# Remodelling a Two-Helix Minibinder against Cerebellin 11

The target is cerebellin 11 from Otophysi, and the sequence shown may be one domain of it.

Target: MLQTFHEDPKEPYQLVENGHPMSPLRKSMSKDLTESPNPKVAFTASMSATESTNRGRFSTENKLIFDKVLTNIGNAYDPITGVFTAPVKGVYYFRYSGSAFSSHDMGLSIFKGTTRFVSSYEYNSGERNDQMANGAVMELDVGEEVHMRLWIRSWIFVDRRYNYSTFTVLKIYHVSLLC

Starting binder: DSEKRQRRLNAFIDTFMDQLIAIVRKNYGTVSEKQVDKIVEIVQFLLRIQGFEVSKDELRRRLLAKLS

Here is the predicted structure of the unmutated complex.
């Protein structure tokens, strides 16, 4: 599915204005655009670090910025601000994963605007590496914002290579729950 | 272990169903049979992302029980 969507979203209007639509591209895009008014929105991002480290322990609740973009279809996630902004009204699935050293508490929340929507907390100290994941389904209007926060006095592990801590969004496309 | 995996599955089912029911109720006041079918399809899809395979019949049964 993603393999059939090679066009850079920033340049579709330039292809129309400076030239004529290409037949193979037009056929591929016409199926997605004419049969479904629901544009594709999907991203996955991680956090970059020069060296693997635990981030924290902060005196205030801290917004998490997933600056290492792995996929950003629809360009709805801003890796500078750490904010997802819904480009169309719809039902969205959010998933996050977090990792922390077993002796480090990890509290994570998804926020819809200023409202805490779902959370996960791991307080275990000991010998086990802690990995958690949680998900949420929420309805968003155009322009509504979603971000993640790390709780006060907690930690999140950021690695160089394996992307243990991630944030993923998918607009639920194949089943229209709302009119 | 099998018991831990089952608890995770049950938690995902309950969480996704509660959230989708809330969305439908906010927009329509009630959950129709057509919307039950849509919720079941979405939950099955989301569970597959989490690594679980659950039949639509089982999900429908659990959703109807949750709505009753």

Every structure here is a computed model, and every verdict on binding derives from such models, not from a laboratory measurement.

## Helix 2 beside Leu170 and Val175

The first mutant carried Phe45→Tyr. In the parent, binder Phe45 sat on helix 2 and packed against Leu170, a strand residue of the target. The swap kept the aromatic ring and added a hydroxyl group. It was predicted to be harmless, ranking level with the parent, which was kept. Tyr45 packed on the target's His174 instead of Leu170. Phe45 had only one target neighbor, so this spot probably contributes little, and trading that neighbor for another cost nothing visible.

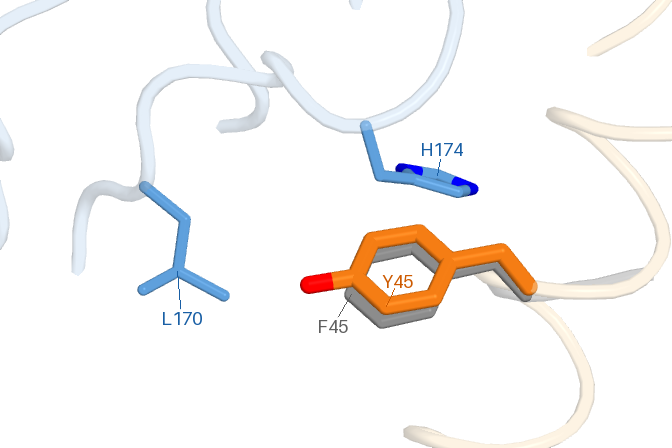
Phe45→Tyr near target residues Leu170 and His174, with the old side chain in gray, the new one in orange and the target's residues in blue. In every panel, a dashed line is a polar contact in that particular model; a bond that most other predictions lack is treated as absent in the text.

The next mutant, Glu41→Gln, removed a negative charge from helix 2 while nearly preserving the side chain's size. Glu41 had rested against target Val175. By the model, the mutant was neither more nor less likely to bind, and the parent stayed. Gln41 made the same contact with Val175. Valine is uncharged, so the lost charge presumably had little to act on there.

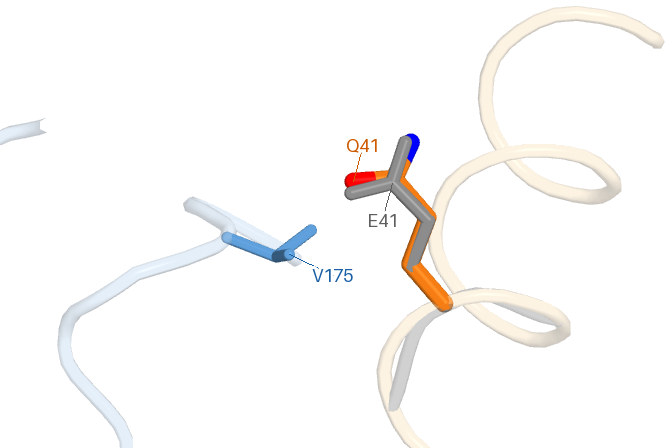
Glu41→Gln at target residue Val175, with the old binder laid onto the new pose.

## Glu139 and Tyr93 on the target's strands

Asn27→Trp brought a large aromatic group to helix 1. Asn27 had hydrogen-bonded to the target's Glu139 and packed on Leu178. The mutant ranked worse and was dropped. Trp27 still hydrogen-bonded to Glu139, and it packed there and on Val175, but it gave up Leu178. The whole binder also shifted in its modelled pose: Val24 lost its packing on Leu177, while the binder's Lys26 gained a salt bridge with Glu139. The likeliest reason is size, with the bulky ring fitting only once its surroundings had moved.

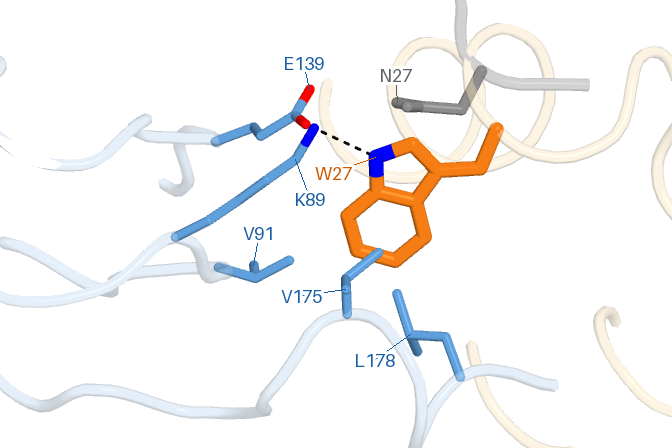
Asn27→Trp near target residues Lys89, Val91, Glu139, Val175 and Leu178.

Gln50→Leu exchanged a polar side chain on helix 2 for a greasy one. Gln50 had hydrogen-bonded to target Tyr93. The swap was predicted to be harmless, with no gain to justify carrying it forward. Leu50 packed on the target's Arg95, and the binder's nearby Ile49 lost its packing on Tyr93. The hydrogen bond therefore appears to be dispensable, at least when a side chain of similar size replaces it.

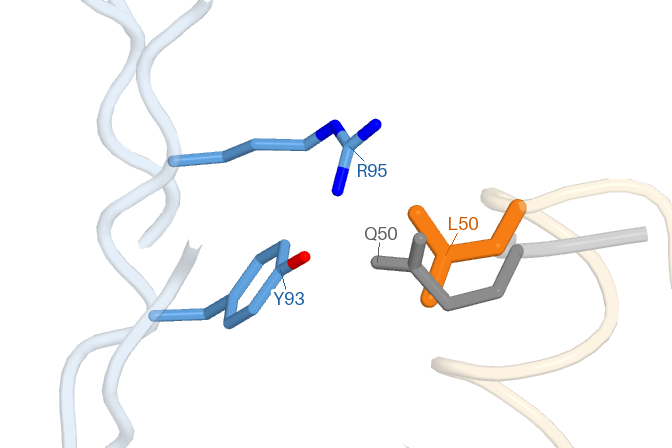
Gln50→Leu near target residues Tyr93 and Arg95.

## The Ser176–Leu177 loop and the neighboring strand

Lys38→Ala cut a long, charged side chain on helix 2 down to a methyl group. Lys38 had packed on target residues Val175, Ser176 and Leu177 and hydrogen-bonded to the backbone of Ser176. The modelled interface improved, and this mutant became the new parent. Ala38 still packed on Ser176 and Leu177 and now reached His174. Elsewhere, the binder's Gln35 gained a hydrogen bond to the backbone of Leu177. A compact, uncharged residue probably suits this largely uncharged stretch of loop, though one swap cannot separate the effect of size from that of charge.

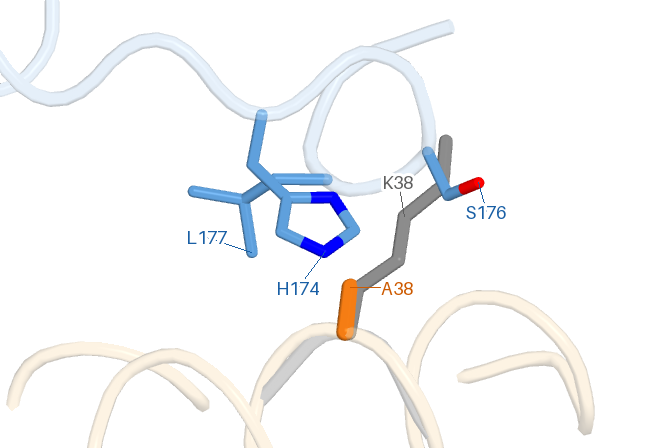
Lys38→Ala near target residues His174, Ser176 and Leu177, with the old binder laid onto the new pose.

On helix 1, Gln19→Trp replaced a residue that packed on the target's Val137 and hydrogen-bonded to its backbone. The mutant ranked far worse, so Gln19 stayed. Trp19 packed on more of the target, touching Phe117, Val118, Gly135, Ala136 and Val137, but the hydrogen bond was gone and the binder's Ile23 lost Met138. More contact did not mean a better prediction. Tryptophan is probably too large here, and the lost hydrogen bond may have added to the cost.

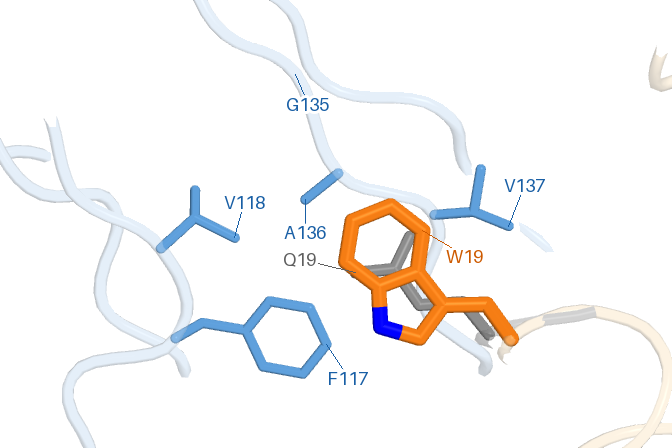
Gln19→Trp near target residues Phe117, Val118, Gly135, Ala136 and Val137.

## Glu139 and Leu178 at helix 1

Asn27→Phe tested a purely hydrophobic ring where Asn27 hydrogen-bonded to Glu139 and packed on Leu178. The mutant was less likely to bind, by the model, and was set aside. Phe27 packed on target Lys89, Glu139 and Leu178 but could not hydrogen-bond through its side chain. A greasy ring between two charged residues is a plausible reason for the drop.

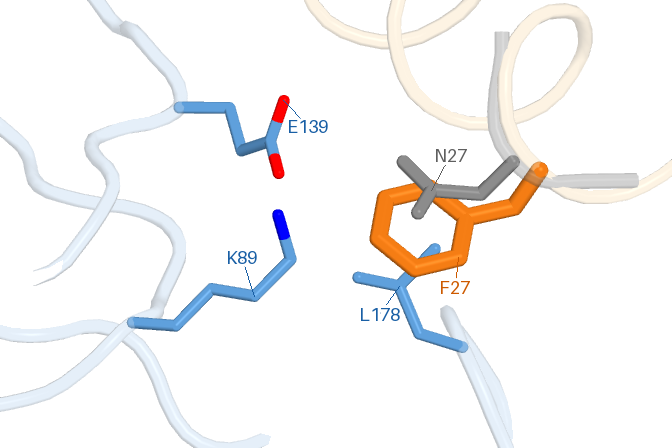
Asn27→Phe near target residues Lys89, Glu139 and Leu178.

Asn27→His put a smaller, polar ring at the same position, again in place of the contacts to Glu139 and Leu178. This swap was predicted to be helpful, and the mutant became the parent. His27 kept the hydrogen bond to Glu139 and packed on both Glu139 and Leu178. There were losses nearby: the binder's Tyr28 gave up its contacts with Cys179, and Leu20 its packing on Leu177. Histidine seems to combine what the other rings offered only in part, polarity toward Glu139 and a modest size.

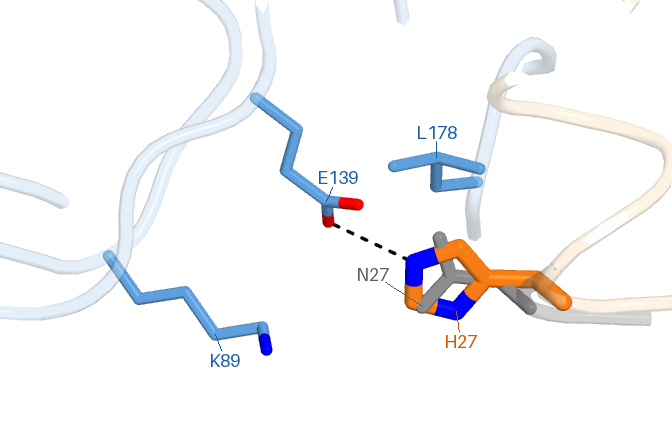
Asn27→His near target residues Lys89, Glu139 and Leu178.

## Helix 2 against Leu170, Ile172 and Leu177

Phe45→Met replaced the ring that packed on Leu170 with a flexible, still hydrophobic chain. The mutant ranked level with the parent, which remained in place. Met45 made only glancing contact with the target's Ile172, while Tyr28 recovered a hydrogen bond to the backbone of Cys179. As with tyrosine, changing the contact at position 45 had no clear effect.

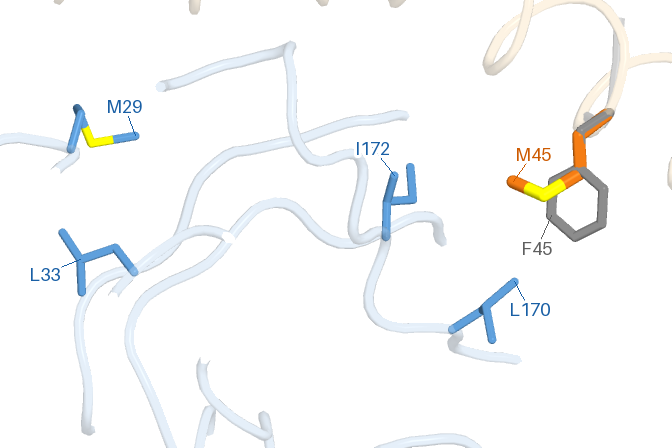
Phe45→Met near target residues Met29, Leu33, Leu170 and Ile172.

Ile42→Trp enlarged a helix 2 residue that packed on target Ile172, His174 and Leu177. The modelled interface deteriorated badly, and the swap was rejected. Trp42 held on to Ile172 alone. Around it, Ile23 lost Leu178, Ala38 lost His174, and Gln35 lost its hydrogen bond to Leu177's backbone. The broad ring system was probably too big for a place that a compact isoleucine had filled.

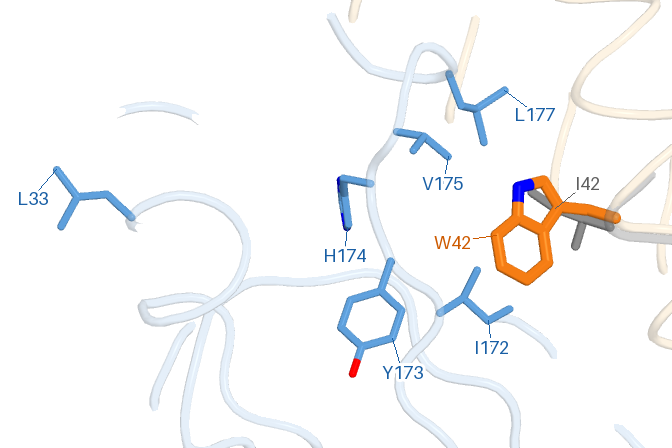
Ile42→Trp near target residues Leu33, Ile172, Tyr173, His174, Val175 and Leu177.

Phe45→Leu offered a smaller hydrophobic side chain in place of the ring on Leu170. It, too, was predicted to be harmless, and the parent was retained. Leu45 packed on the target's Leu15, and Tyr28 again hydrogen-bonded to the backbone of Cys179. Tyrosine, methionine and leucine each found a different partner, which suggests a loosely constrained site.

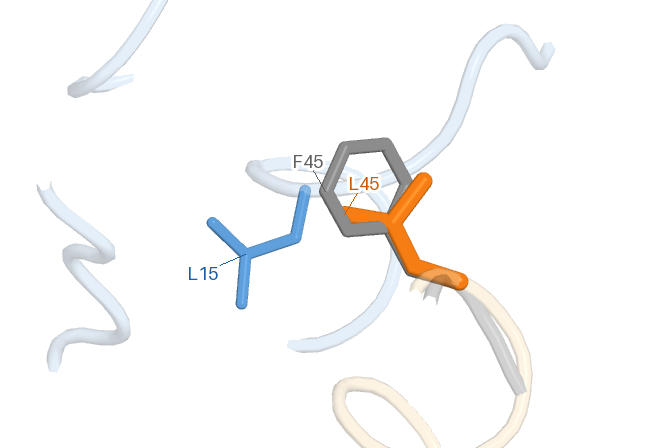
Phe45→Leu at target residue Leu15, with the old binder laid onto the new pose.

## Tyr93 and Leu177 under the two helices

Gln50→Phe returned to the helix 2 residue that, in this parent, hydrogen-bonded to target Tyr93 and Arg95 and packed on Arg95. The mutant ranked worse and went no further. Phe50 packed on Tyr93, Arg95, Ala133 and Asn134, a wider set of contacts that does not itself explain the decline. Leucine had been tolerated here in an earlier parent, so the ring's bulk is a likelier culprit than the loss of polarity alone.

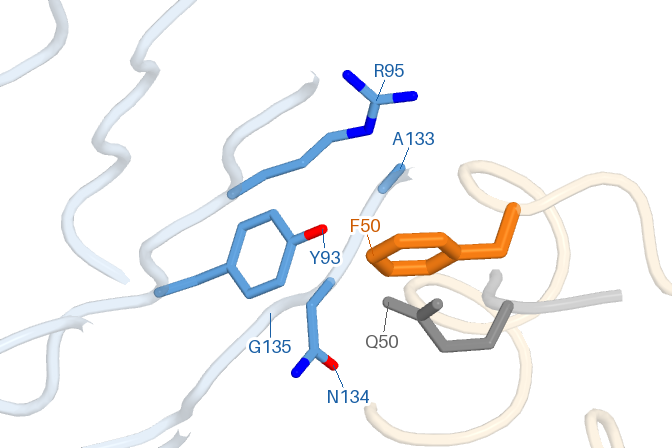
Gln50→Phe near target residues Tyr93, Arg95, Ala133, Asn134 and Gly135.

Val24→Tyr lengthened a helix 1 side chain that packed on Leu177. The swap was predicted to be harmful, and valine was kept. Tyr24 stayed on Leu177 and added packing and a hydrogen bond to target Ser176. Meanwhile, Ile23 lost both Met138 and Leu178, and His27 lost Leu178. The larger residue probably disturbed its neighbors by more than its new hydrogen bond repaid.

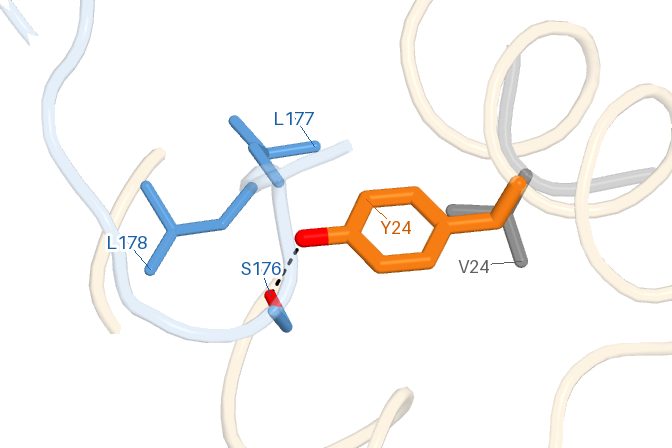
Val24→Tyr near target residues Ser176, Leu177 and Leu178.

## The first half of helix 1

Phe12→Leu trimmed a ring that packed on the target's Asn134. The mutant ranked better and became the parent. Leu12 itself only grazed Asn134 and Gly135. The gains lay around it: the binder's Arg8 packed on Ala133 and hydrogen-bonded to its backbone, and Gln50 hydrogen-bonded to the backbone of Asn134. Perhaps the smaller side chain left room for these polar neighbors.

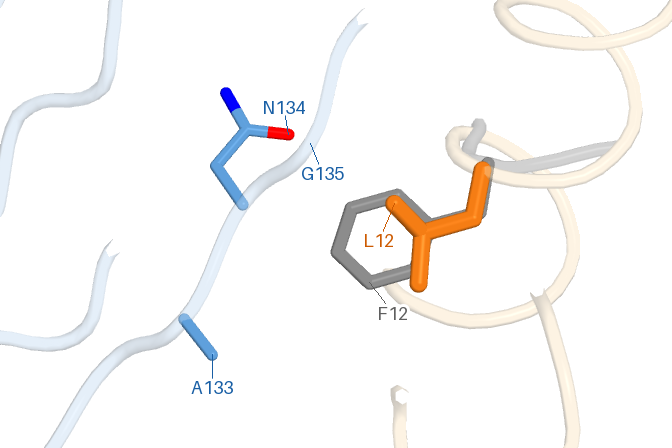
Phe12→Leu near target residues Ala133, Asn134 and Gly135.

Leu20→Asn placed a polar group where leucine had packed on Val137. The mutant ranked far worse and was discarded. Asn20 hydrogen-bonded to target Tyr173, but the pose shifted, Ile23 lost Met138 and Leu178, and Val24 lost Leu177. A polar side chain is a poor match for a hydrophobic patch, which probably explains much of the fall.

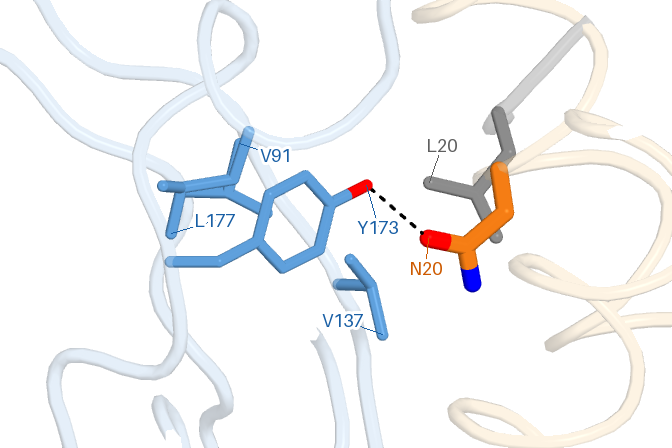
Leu20→Asn near target residues Val91, Val137, Tyr173 and Leu177.

Lys4→Glu reversed the charge of a residue that formed a salt bridge with the target's Glu122. The mutant nevertheless ranked about level, and the parent kept its lysine. Glu4 made no steady contact with the target. The salt bridge presumably counts for little in the prediction, and the new negative charge could simply stay clear of Glu122.

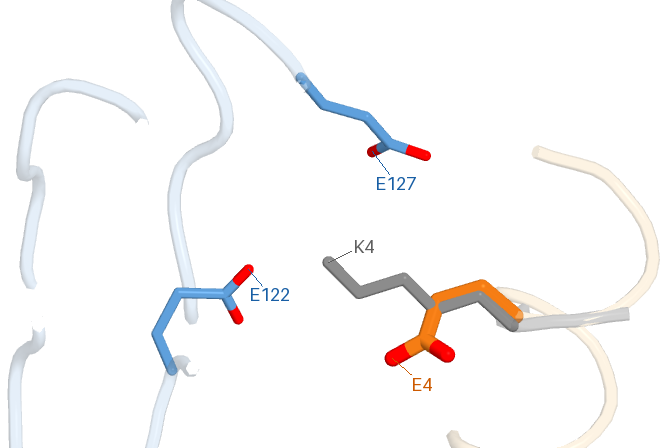
Lys4→Glu near target residues Glu122 and Glu127.

## The assembled interface

The last parent is the overall best. It combines Lys38→Ala, Asn27→His and Phe12→Leu, and by the model it ranks far better than the starting binder.

Final binder: DSEKRQRRLNALIDTFMDQLIAIVRKHYGTVSEKQVDAIVEIVQFLLRIQGFEVSKDELRRRLLAKLS

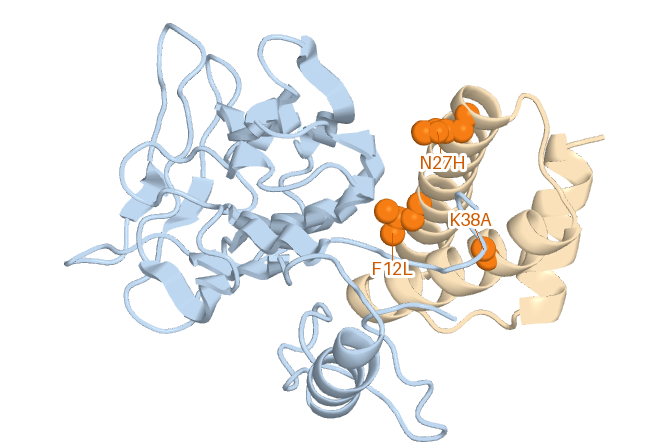
The whole final complex, with the target in pale blue, the binder in pale orange and the side chains that differ from the start as orange spheres.

## What this target wants from a binder

The predictions favor a compact hydrophobic core. On helix 1, Leu20 should remain hydrophobic against Val137, and Val24 should stay small against Leu177. On helix 2, Ile42 fits among Ile172, His174 and Leu177. Tryptophan at 42, tyrosine at 24 and asparagine at 20 all ranked worse, the first and last by a wide margin.

Around that core, polar side chains need the right size. Position 27 favors histidine, which meets both Glu139 and Leu178; phenylalanine and tryptophan ranked below asparagine. Gln19 suits the Val137 backbone, and tryptophan there is best avoided. Position 50 accepts glutamine or leucine but not phenylalanine. Small residues are favored at 38, beside the Ser176–Leu177 loop, and leucine over phenylalanine at 12, though each rests on a single swap.

Positions 4, 41 and 45 tolerated every change tried, so they offer freedom more than leverage. The broadest caution concerns bulk: large aromatic rings often touched more of the target and still ranked worse, so added contact is no substitute for fit.